# Reading a nanobody's interface with an MRH domain

A loop tryptophan stands beside a stretch of strands bearing both greasy and charged side chains. This is our site on the MRH domain of mannose 6-phosphate receptor-like protein 1 from Eremothecium gossypii. Every structure and binding outcome here is computed; none has been measured.

Target sequence: PFCAVRNRSTGSYIDLSPLASNVSGTPPNWLVRGWQYGANFTLGVCTSPLGDGPAAYYSDTGRRVSIGRVATTPRYTGKKLTLTYEGGDLCPNRVDRKSSLLYFVCDRDIHTIAQVSLLGVLHNCSYLFEVRSVHACAA

Starting nanobody: EVQLVESGGGLVQPGGSLTLSCAASGFTGSITYMAWYRQAPGKKRELVAFIFDEDFIAYMDSVKGRFTISRDNAKNSVYLQMNSLRAEDTAVYYCAALDKTRDDGSWGQGTLVTVSS

Predicted structure:
Amino acid sequence: PFCAVRNRSTGSYIDLSPLASNVSGTPPNWLVRGWQYGANFTLGVCTSPLGDGPAAYYSDTGRRVSIGRVATTPRYTGKKLTLTYEGGDLCPNRVDRKSSLLYFVCDRDIHTIAQVSLLGVLHNCSYLFEVRSVHACAA
Amino acid sequence: EVQLVESGGGLVQPGGSLTLSCAASGFTGSITYMAWYRQAPGKKRELVAFIFDEDFIAYMDSVKGRFTISRDNAKNSVYLQMNSLRAEDTAVYYCAALDKTRDDGSWGQGTLVTVSS
């Protein structure tokens, strides 16, 4: 499963596939406010919002800026469930490419399939998001 | 109403140390994310460090090894220990926290840190 993972420490199975597709055939995506960064972000979970290309991006003066393509399946680092996007546009240092990291949090109380928020941006290069969802919860 | 109150700023010589504190109140749920930002004169506000869920910490490159972020969950407080301070660290430092019921952050009023001879 491309959007699922087993926590080897607990044995729990987490399937994030409901965040990657819907019954209408168009992958869900999220518009995420970039509250102090002057941009809003569009991202998918395990998929590209545009069908191909970046999994996360923003618009800068009419140009799409990629902040990464799907690079990994969901993974645990310690107790944290994460998903990484890599290979975006060049960072300001002109060496590294923009990347994104999604942190998944179990939340049984939200009224939508997921809530996505910006945690921060480091060096206009690393983009960090929180994803809250019931689908991040263990059985 | 969410409130963030920073303290601990001041004037310090290069190479010196300061500890910034931020106390949070008025949140309706668990606070899972707290951060320090700074804004130097004429520059945009930038992320210095954050702590997510107590054990995920990130720093901007220029402060790694010099600054340490920490959190006291019992007091809903976040701290920034700043060592080996440089003139380039001069800025107003802001505490930020993510309110899980909204998709944006809340800001404190800021505390000024000046590093000069």

Numbering runs sequentially along each chain, and residues belong to the nanobody unless marked as the target's. The starting sequence is our first lead.

## Step 1: Phe56→Tyr/Asp104→Tyr

Phe56 in CDR2 rests on target Tyr103, while Asp104 in CDR3 grazes target Arg33 and Trp35. Engineered into the current lead, the pair is predicted to preserve binding, and is not kept. Tyr56 hydrogen-bonds to target Tyr103, and Tyr104 reaches target Trp35 and the Leu118 backbone. Losses elsewhere, including framework Tyr37's hold on target Gln36, may offset these gains.

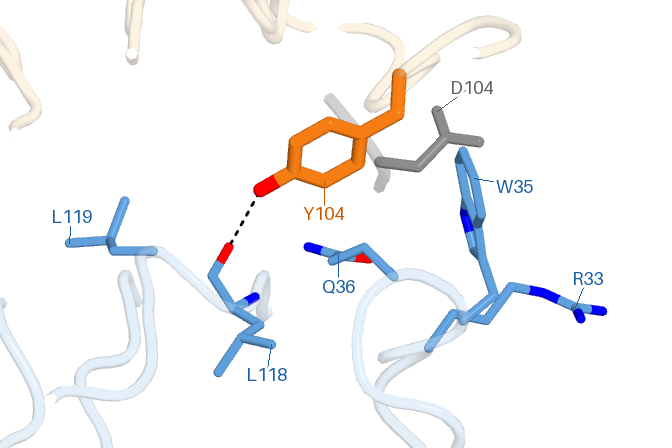
Asp104→Tyr, with the old side chain gray, the new orange, and target residues including Trp35 and Leu118 blue. In every panel, a dashed line is a polar contact in that particular model; the text counts only contacts that most of the models share.

## Step 2: Phe56→Arg/Arg102→His

Phe56 again starts against target Tyr103, and CDR3's Arg102 skims target Gln115 and Ser117. Predicted binding after these edits is weaker, so the lead stands. No reliable pose emerges; losing the aromatic contact could matter, but neither edit is isolated.

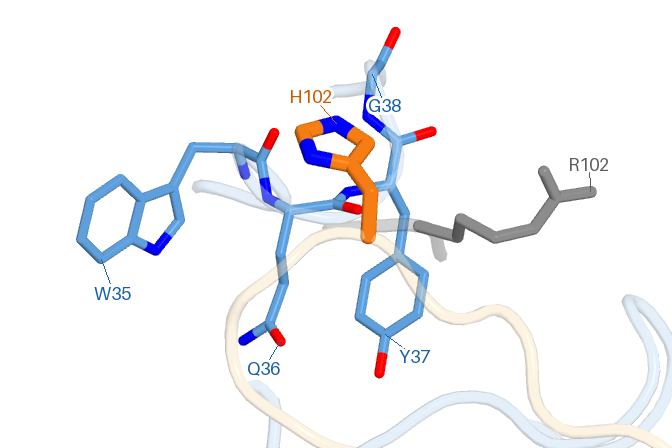
Arg102→His near target Trp35, Gln36 and Tyr37, with the old binder superposed on the new pose.

## Step 3: Phe52→Tyr/Gly105→Pro

CDR2's Phe52 lies against target Tyr103, Val105, Leu119 and Glu130; CDR3's Gly105 hardly reaches target Trp35. The computed binding outlook is strongly positive, and this becomes the current lead.

Tyr52 keeps the ring contacts and adds a hydrogen bond to target Glu130, while Pro105 settles against target Trp35 and may stiffen its own loop. Together they apparently outweigh the loss of salt bridges from Asp53 and Asp55 to target Lys80.

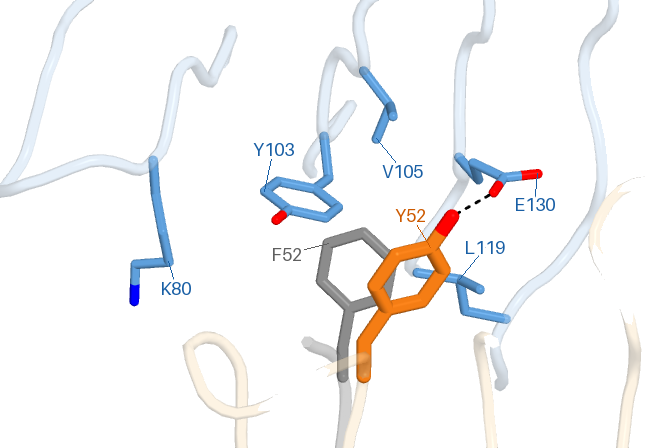
Phe52→Tyr among target Tyr103, Val105, Leu119 and Glu130.

## Step 4: Lys100→Ser

Lys100 in CDR3 hydrogen-bonds through its backbone to target Arg132. The variant is expected to bind about as well as the current lead, which stays. Serine keeps that bond, presumably because it needs no particular side chain.

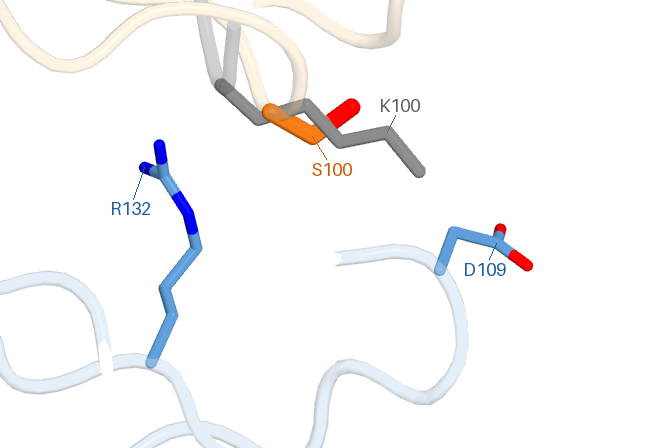
Lys100→Ser beside target Asp109 and Arg132.

## Step 5: Gly29→Tyr/Asp103→Thr

CDR1's Gly29 has no lasting contact, and the backbone of CDR3's Asp103 hydrogen-bonds to target Trp35. Put simply, the modelled binder sticks more tightly, and both edits carry forward. Thr103 nestles against target Gln115 and Ser117, and Lys100 gains a salt bridge to target Asp109. A better-seated CDR3 is plausible, though Tyr29, still without a steady partner, could contribute indirectly.

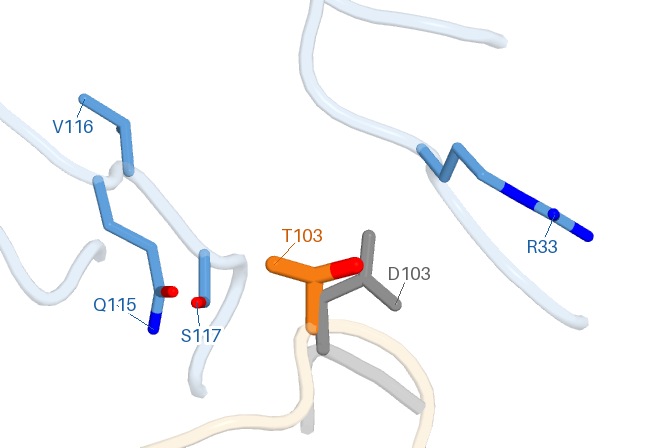
Asp103→Thr near target Arg33, Gln115 and Ser117.

## Step 6: Tyr33→Phe/Arg102→Gly

CDR1's Tyr33 leans on target Leu119 and hydrogen-bonds to its backbone; Arg102 only brushes target Gln115 and Ser117. Predicted affinity sinks below that of the current lead, which stays. Phe33 keeps the packing without the bond, and Phe50 loses contact with target Leu119. Either that rearrangement or glycine's flexibility could be responsible.

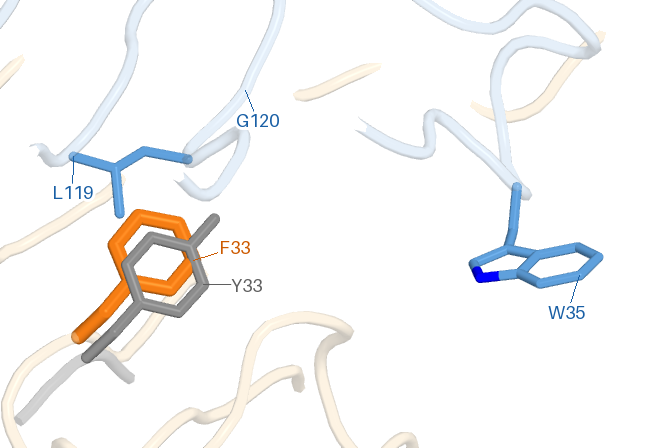
Tyr33→Phe beside target Trp35, Leu119 and Gly120.

## Step 7: Tyr33→Ile/Asp104→Val

Tyr33 holds target Leu119, while Asp104 now forms a salt bridge with target Arg33. Built into the current lead, these edits loosen predicted binding sharply and are dropped. The pose is too uncertain to read, although neither β-branched replacement could supply the original side chain's polar interaction.

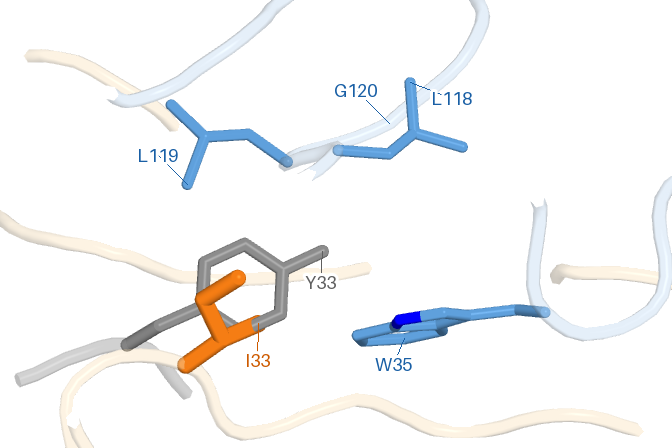
Tyr33→Ile near target Trp35, Leu118 and Leu119.

## Step 8: Asp55→Ala/Asp104→Trp

CDR2's Asp55 skirts target Lys79, Lys80 and Tyr103, and Asp104 pairs with target Arg33. Computed binding afterwards is about the same, leaving the lead unchanged. Trp104 meets target Trp35 as Pro105 loses it, which looks like an exchange of contacts with no net gain.

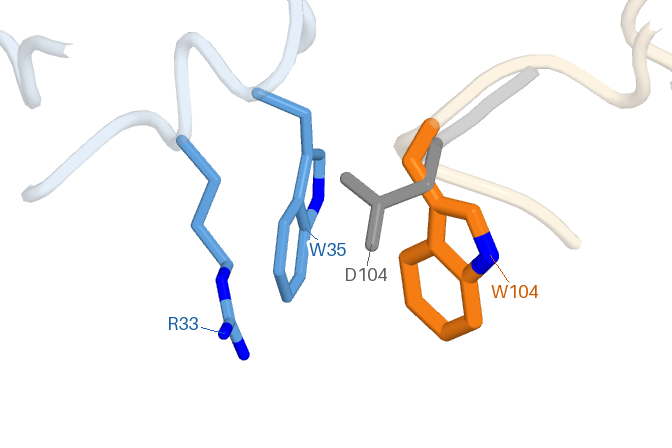
Asp104→Trp beside target Arg33 and Trp35.

## Step 9: Lys100→Tyr/Thr103→Arg

Lys100 engages target Asp109, Gln115 and Arg132; Thr103 sits against target Gln115 and Ser117. The predicted binding outlook is neutral, and the lead stays. Tyr100 hydrogen-bonds to target Glu130 and Arg132, and Arg103 to the target's Leu31 backbone. Lost salt bridges and Arg103's proximity to positively charged target Arg33 may cancel the benefit.

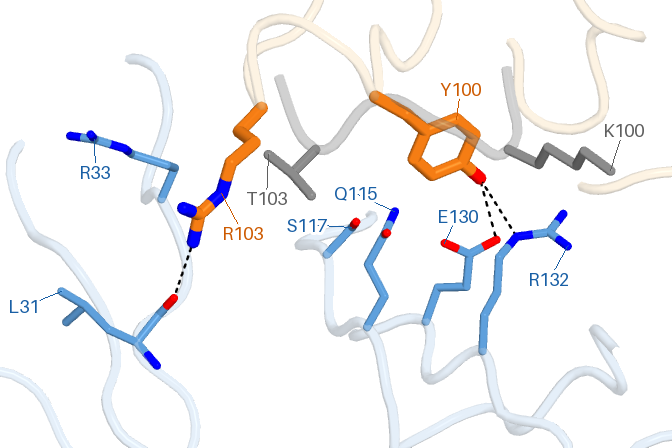
Lys100→Tyr/Thr103→Arg near target Leu31, Arg33, Glu130 and Arg132, with the old binder superposed on the new pose.

## Step 10: Tyr33→Phe/Thr103→Glu

Tyr33 bonds to the target's Leu119 backbone, and Thr103 touches target Gln115 and Ser117. This variant is expected to bind less tightly than the current lead and is set aside. Glu103 gains a salt bridge to target Arg33, apparently too little to repay its lost strand contacts and a reduced hold on target Leu119.

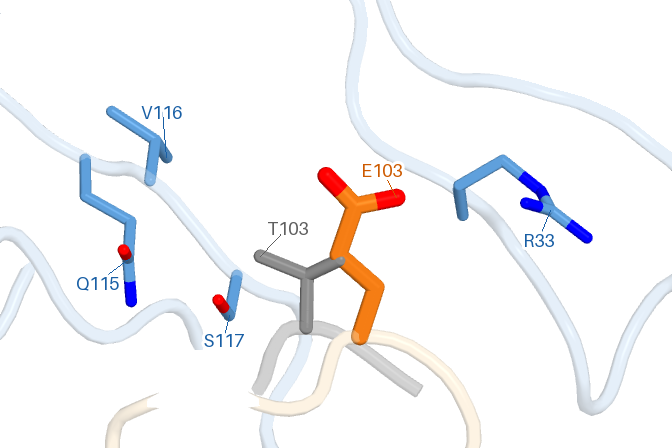
Thr103→Glu near target Arg33, Gln115 and Ser117.

## Step 11: Tyr33→Phe/Thr101→Ser

Tyr33 rests on target Leu119, while CDR3's Thr101 scarcely meets target Gln115. In short, the modelled binder sticks far less tightly, and the lead stands. The bond from position 33 disappears, Phe50 slips off target Leu119, and Tyr52 loses target Val105 and Arg132. The disturbance seems to spread into CDR2, though Ser101, which has no stable contact, may share the blame.

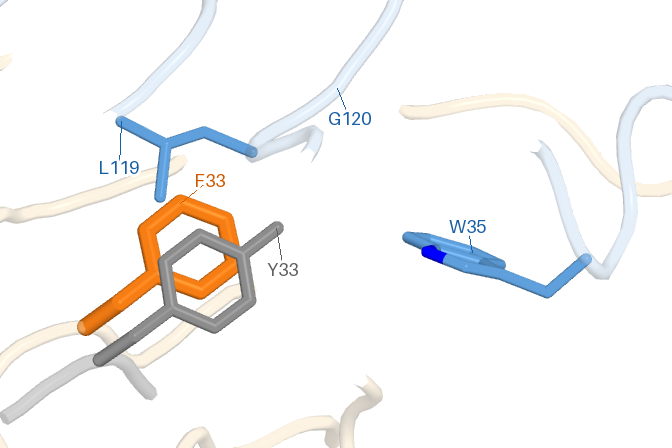
Tyr33→Phe with target Trp35, Leu119 and Gly120.

## Step 12: Tyr33→Leu/Lys100→Glu

Tyr33 contacts target Leu119, and Lys100 forms its salt bridge with target Asp109. Computed affinity falls far below the current lead's, so neither edit is kept. There is no trustworthy pose, but repulsion between Glu100 and target Asp109 is a reasonable suspicion.

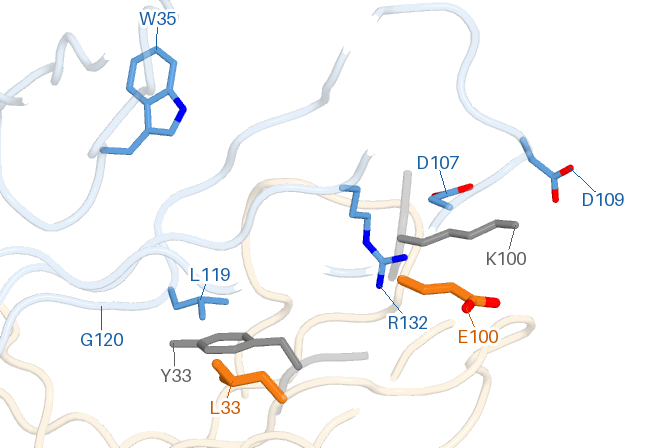
Tyr33→Leu/Lys100→Glu with target Asp107, Asp109, Leu119 and Arg132.

## Step 13: Thr32→Tyr/Pro105→Ile

CDR1's Thr32 lightly touches target Glu130 and Arg132; Pro105 lies on target Trp35. Introduced into the current lead, the pair greatly weakens predicted binding and is discarded. With the pose unresolved, I cannot separate possible crowding by tyrosine from the loss of proline's rigidity.

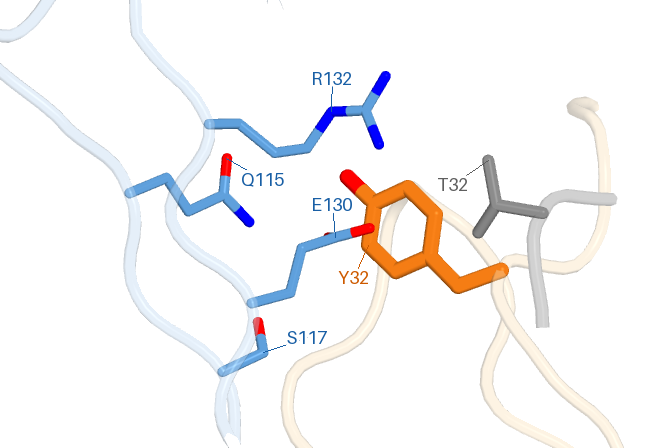
Thr32→Tyr near target Gln115, Ser117, Glu130 and Arg132.

## Step 14: Thr103→Asn/Asp104→Tyr

Thr103 meets target Gln115 and Ser117, and Asp104 pairs with target Arg33. Modelled binding after the edits is essentially unchanged, and the lead stays. Both new residues engage target Trp35, Asn103 through its backbone and Tyr104 by packing, probably an even trade.

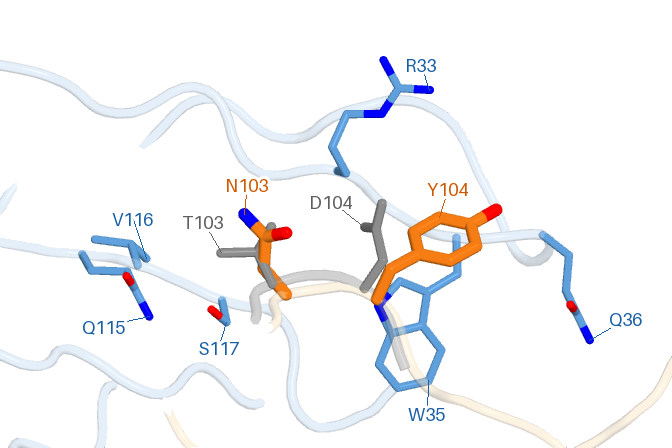
Thr103→Asn/Asp104→Tyr among target Arg33, Trp35, Gln115 and Ser117.

## Step 15: Thr32→Lys

Thr32 sits at the fringe of target Glu130 and Arg132. The computed binding outlook is neutral, so threonine remains. Lys32 finds no steady partner, suggesting that this position contributes little here.

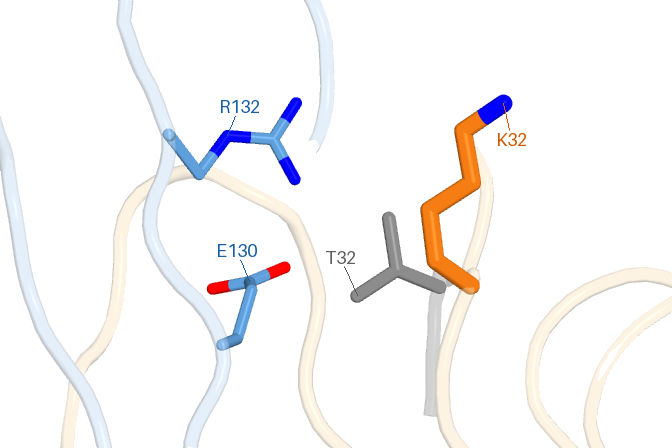
Thr32→Lys near target Glu130 and Arg132.

## Step 16: Tyr33→Leu

Tyr33 both presses on target Leu119 and bonds to its backbone. The variant is predicted to bind about as well as the current lead, which is retained. Leu33 keeps only the packing, so the hydrogen bond looks dispensable, and its loss alone cannot explain the phenylalanine variants. This also points to Glu100, alone or in combination, as the trouble in step 12.

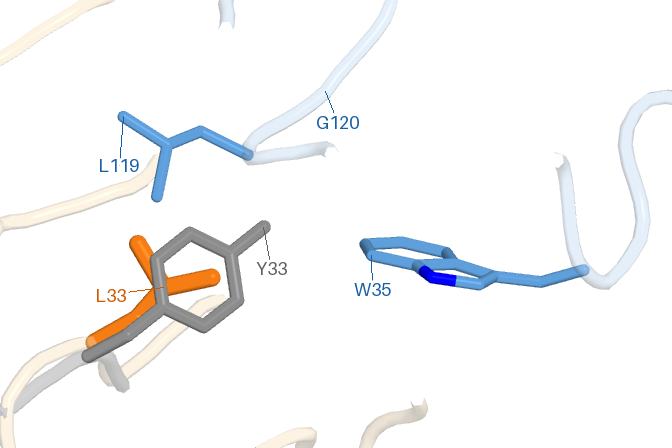
Tyr33→Leu beside target Trp35, Leu119 and Gly120.

## Step 17: Leu98→Lys

Leu98 in CDR3 makes only glancing contact with target Leu118. Put simply, the edit is predicted to make the binder stick more tightly, and it joins the lead. Lys98 hydrogen-bonds to target Ser117 and the Leu118 backbone and forms a salt bridge with target Glu130. Its long reach and terminal amine likely satisfy oxygens that leucine cannot.

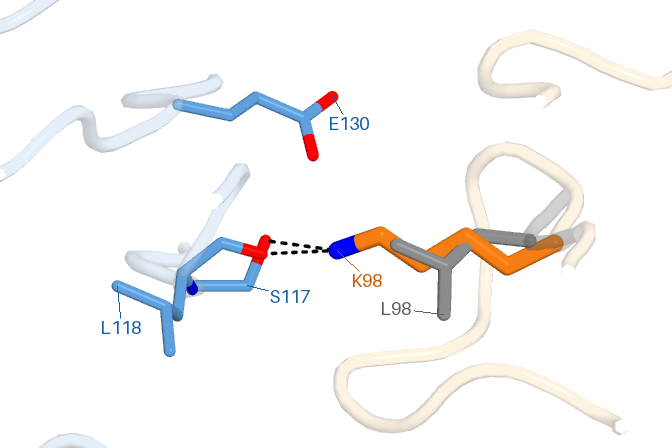
Leu98→Lys among target Ser117, Leu118 and Glu130.

## Step 18: Thr32→Asp/Asp104→Trp

Thr32 grazes target Arg132, while Asp104 pairs with target Arg33 and leans on target Trp35. Predicted affinity stays level with that of the current lead, which stands. Asp32 gains a salt bridge to target Arg132 but approaches like-charged target Glu130, and Trp104 merely brushes target Arg33. Gains and costs appear to balance.

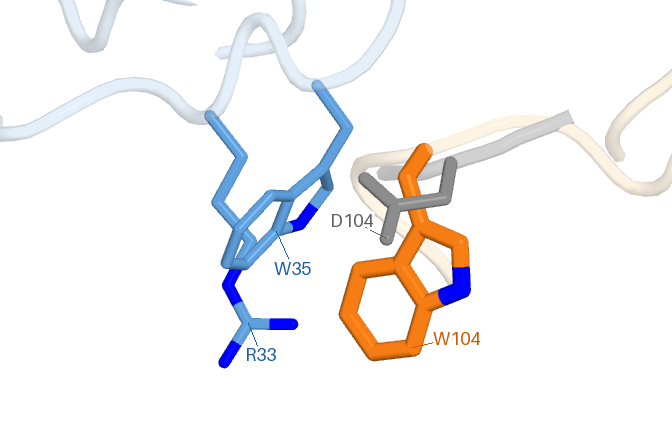
Asp104→Trp near target Arg33 and Trp35.

## Step 19: Phe50→Val

CDR2's Phe50 covers target Leu119 and Leu128. Engineered into the current lead, the edit loosens predicted binding and is not kept. Valine makes no lasting contact, probably because it is too short to reach this hydrophobic patch.

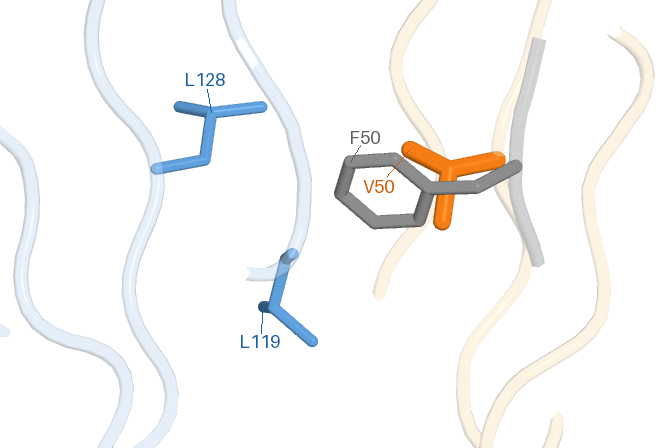
Phe50→Val beside target Leu119 and Leu128.

## What this target wants

The best design overall comes from step 17 and carries Gly29→Tyr/Phe52→Tyr/Leu98→Lys/Asp103→Thr/Gly105→Pro. Its interface is confidently modelled, and its predicted binding is far better than the start's.

Final sequence: EVQLVESGGGLVQPGGSLTLSCAASGFTYSITYMAWYRQAPGKKRELVAFIYDEDFIAYMDSVKGRFTISRDNAKNSVYLQMNSLRAEDTAVYYCAAKDKTRTDPSWGQGTLVTVSS

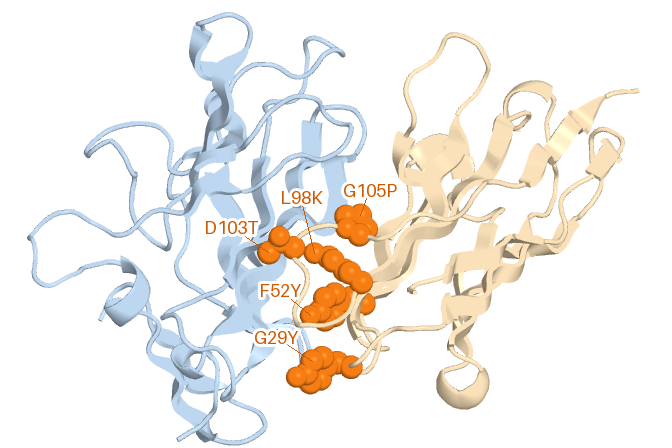
The final complex, with the target pale blue, the binder pale orange, and side chains differing from the start as orange spheres.

The predictions favor aromatics at binder positions 50, 52 and 56 over the hydrophobic strands around target Leu119, with tyrosine or leucine at 33. Beside that patch they favor hydrogen-bond donors for target Glu130: Lys98, which helps on its own, and Tyr52, which arrives together with Pro105 against target Trp35. Thr103 likewise shares its credit with Tyr29. Framework Tyr37, Arg45 and Trp107 meet target Gln36, while Leu47 and Asp61 extend the interface to target Leu122 and His123.

Binder positions 32, 100, 103 and 104 accept several side chains, though aromatics at 104 bring no evident gain. The predictions disfavor shrinking Phe50 to valine. On the weaker evidence of paired edits, they also argue against phenylalanine or isoleucine at 33, arginine at 56, glutamate at 100, and Tyr32 combined with Ile105.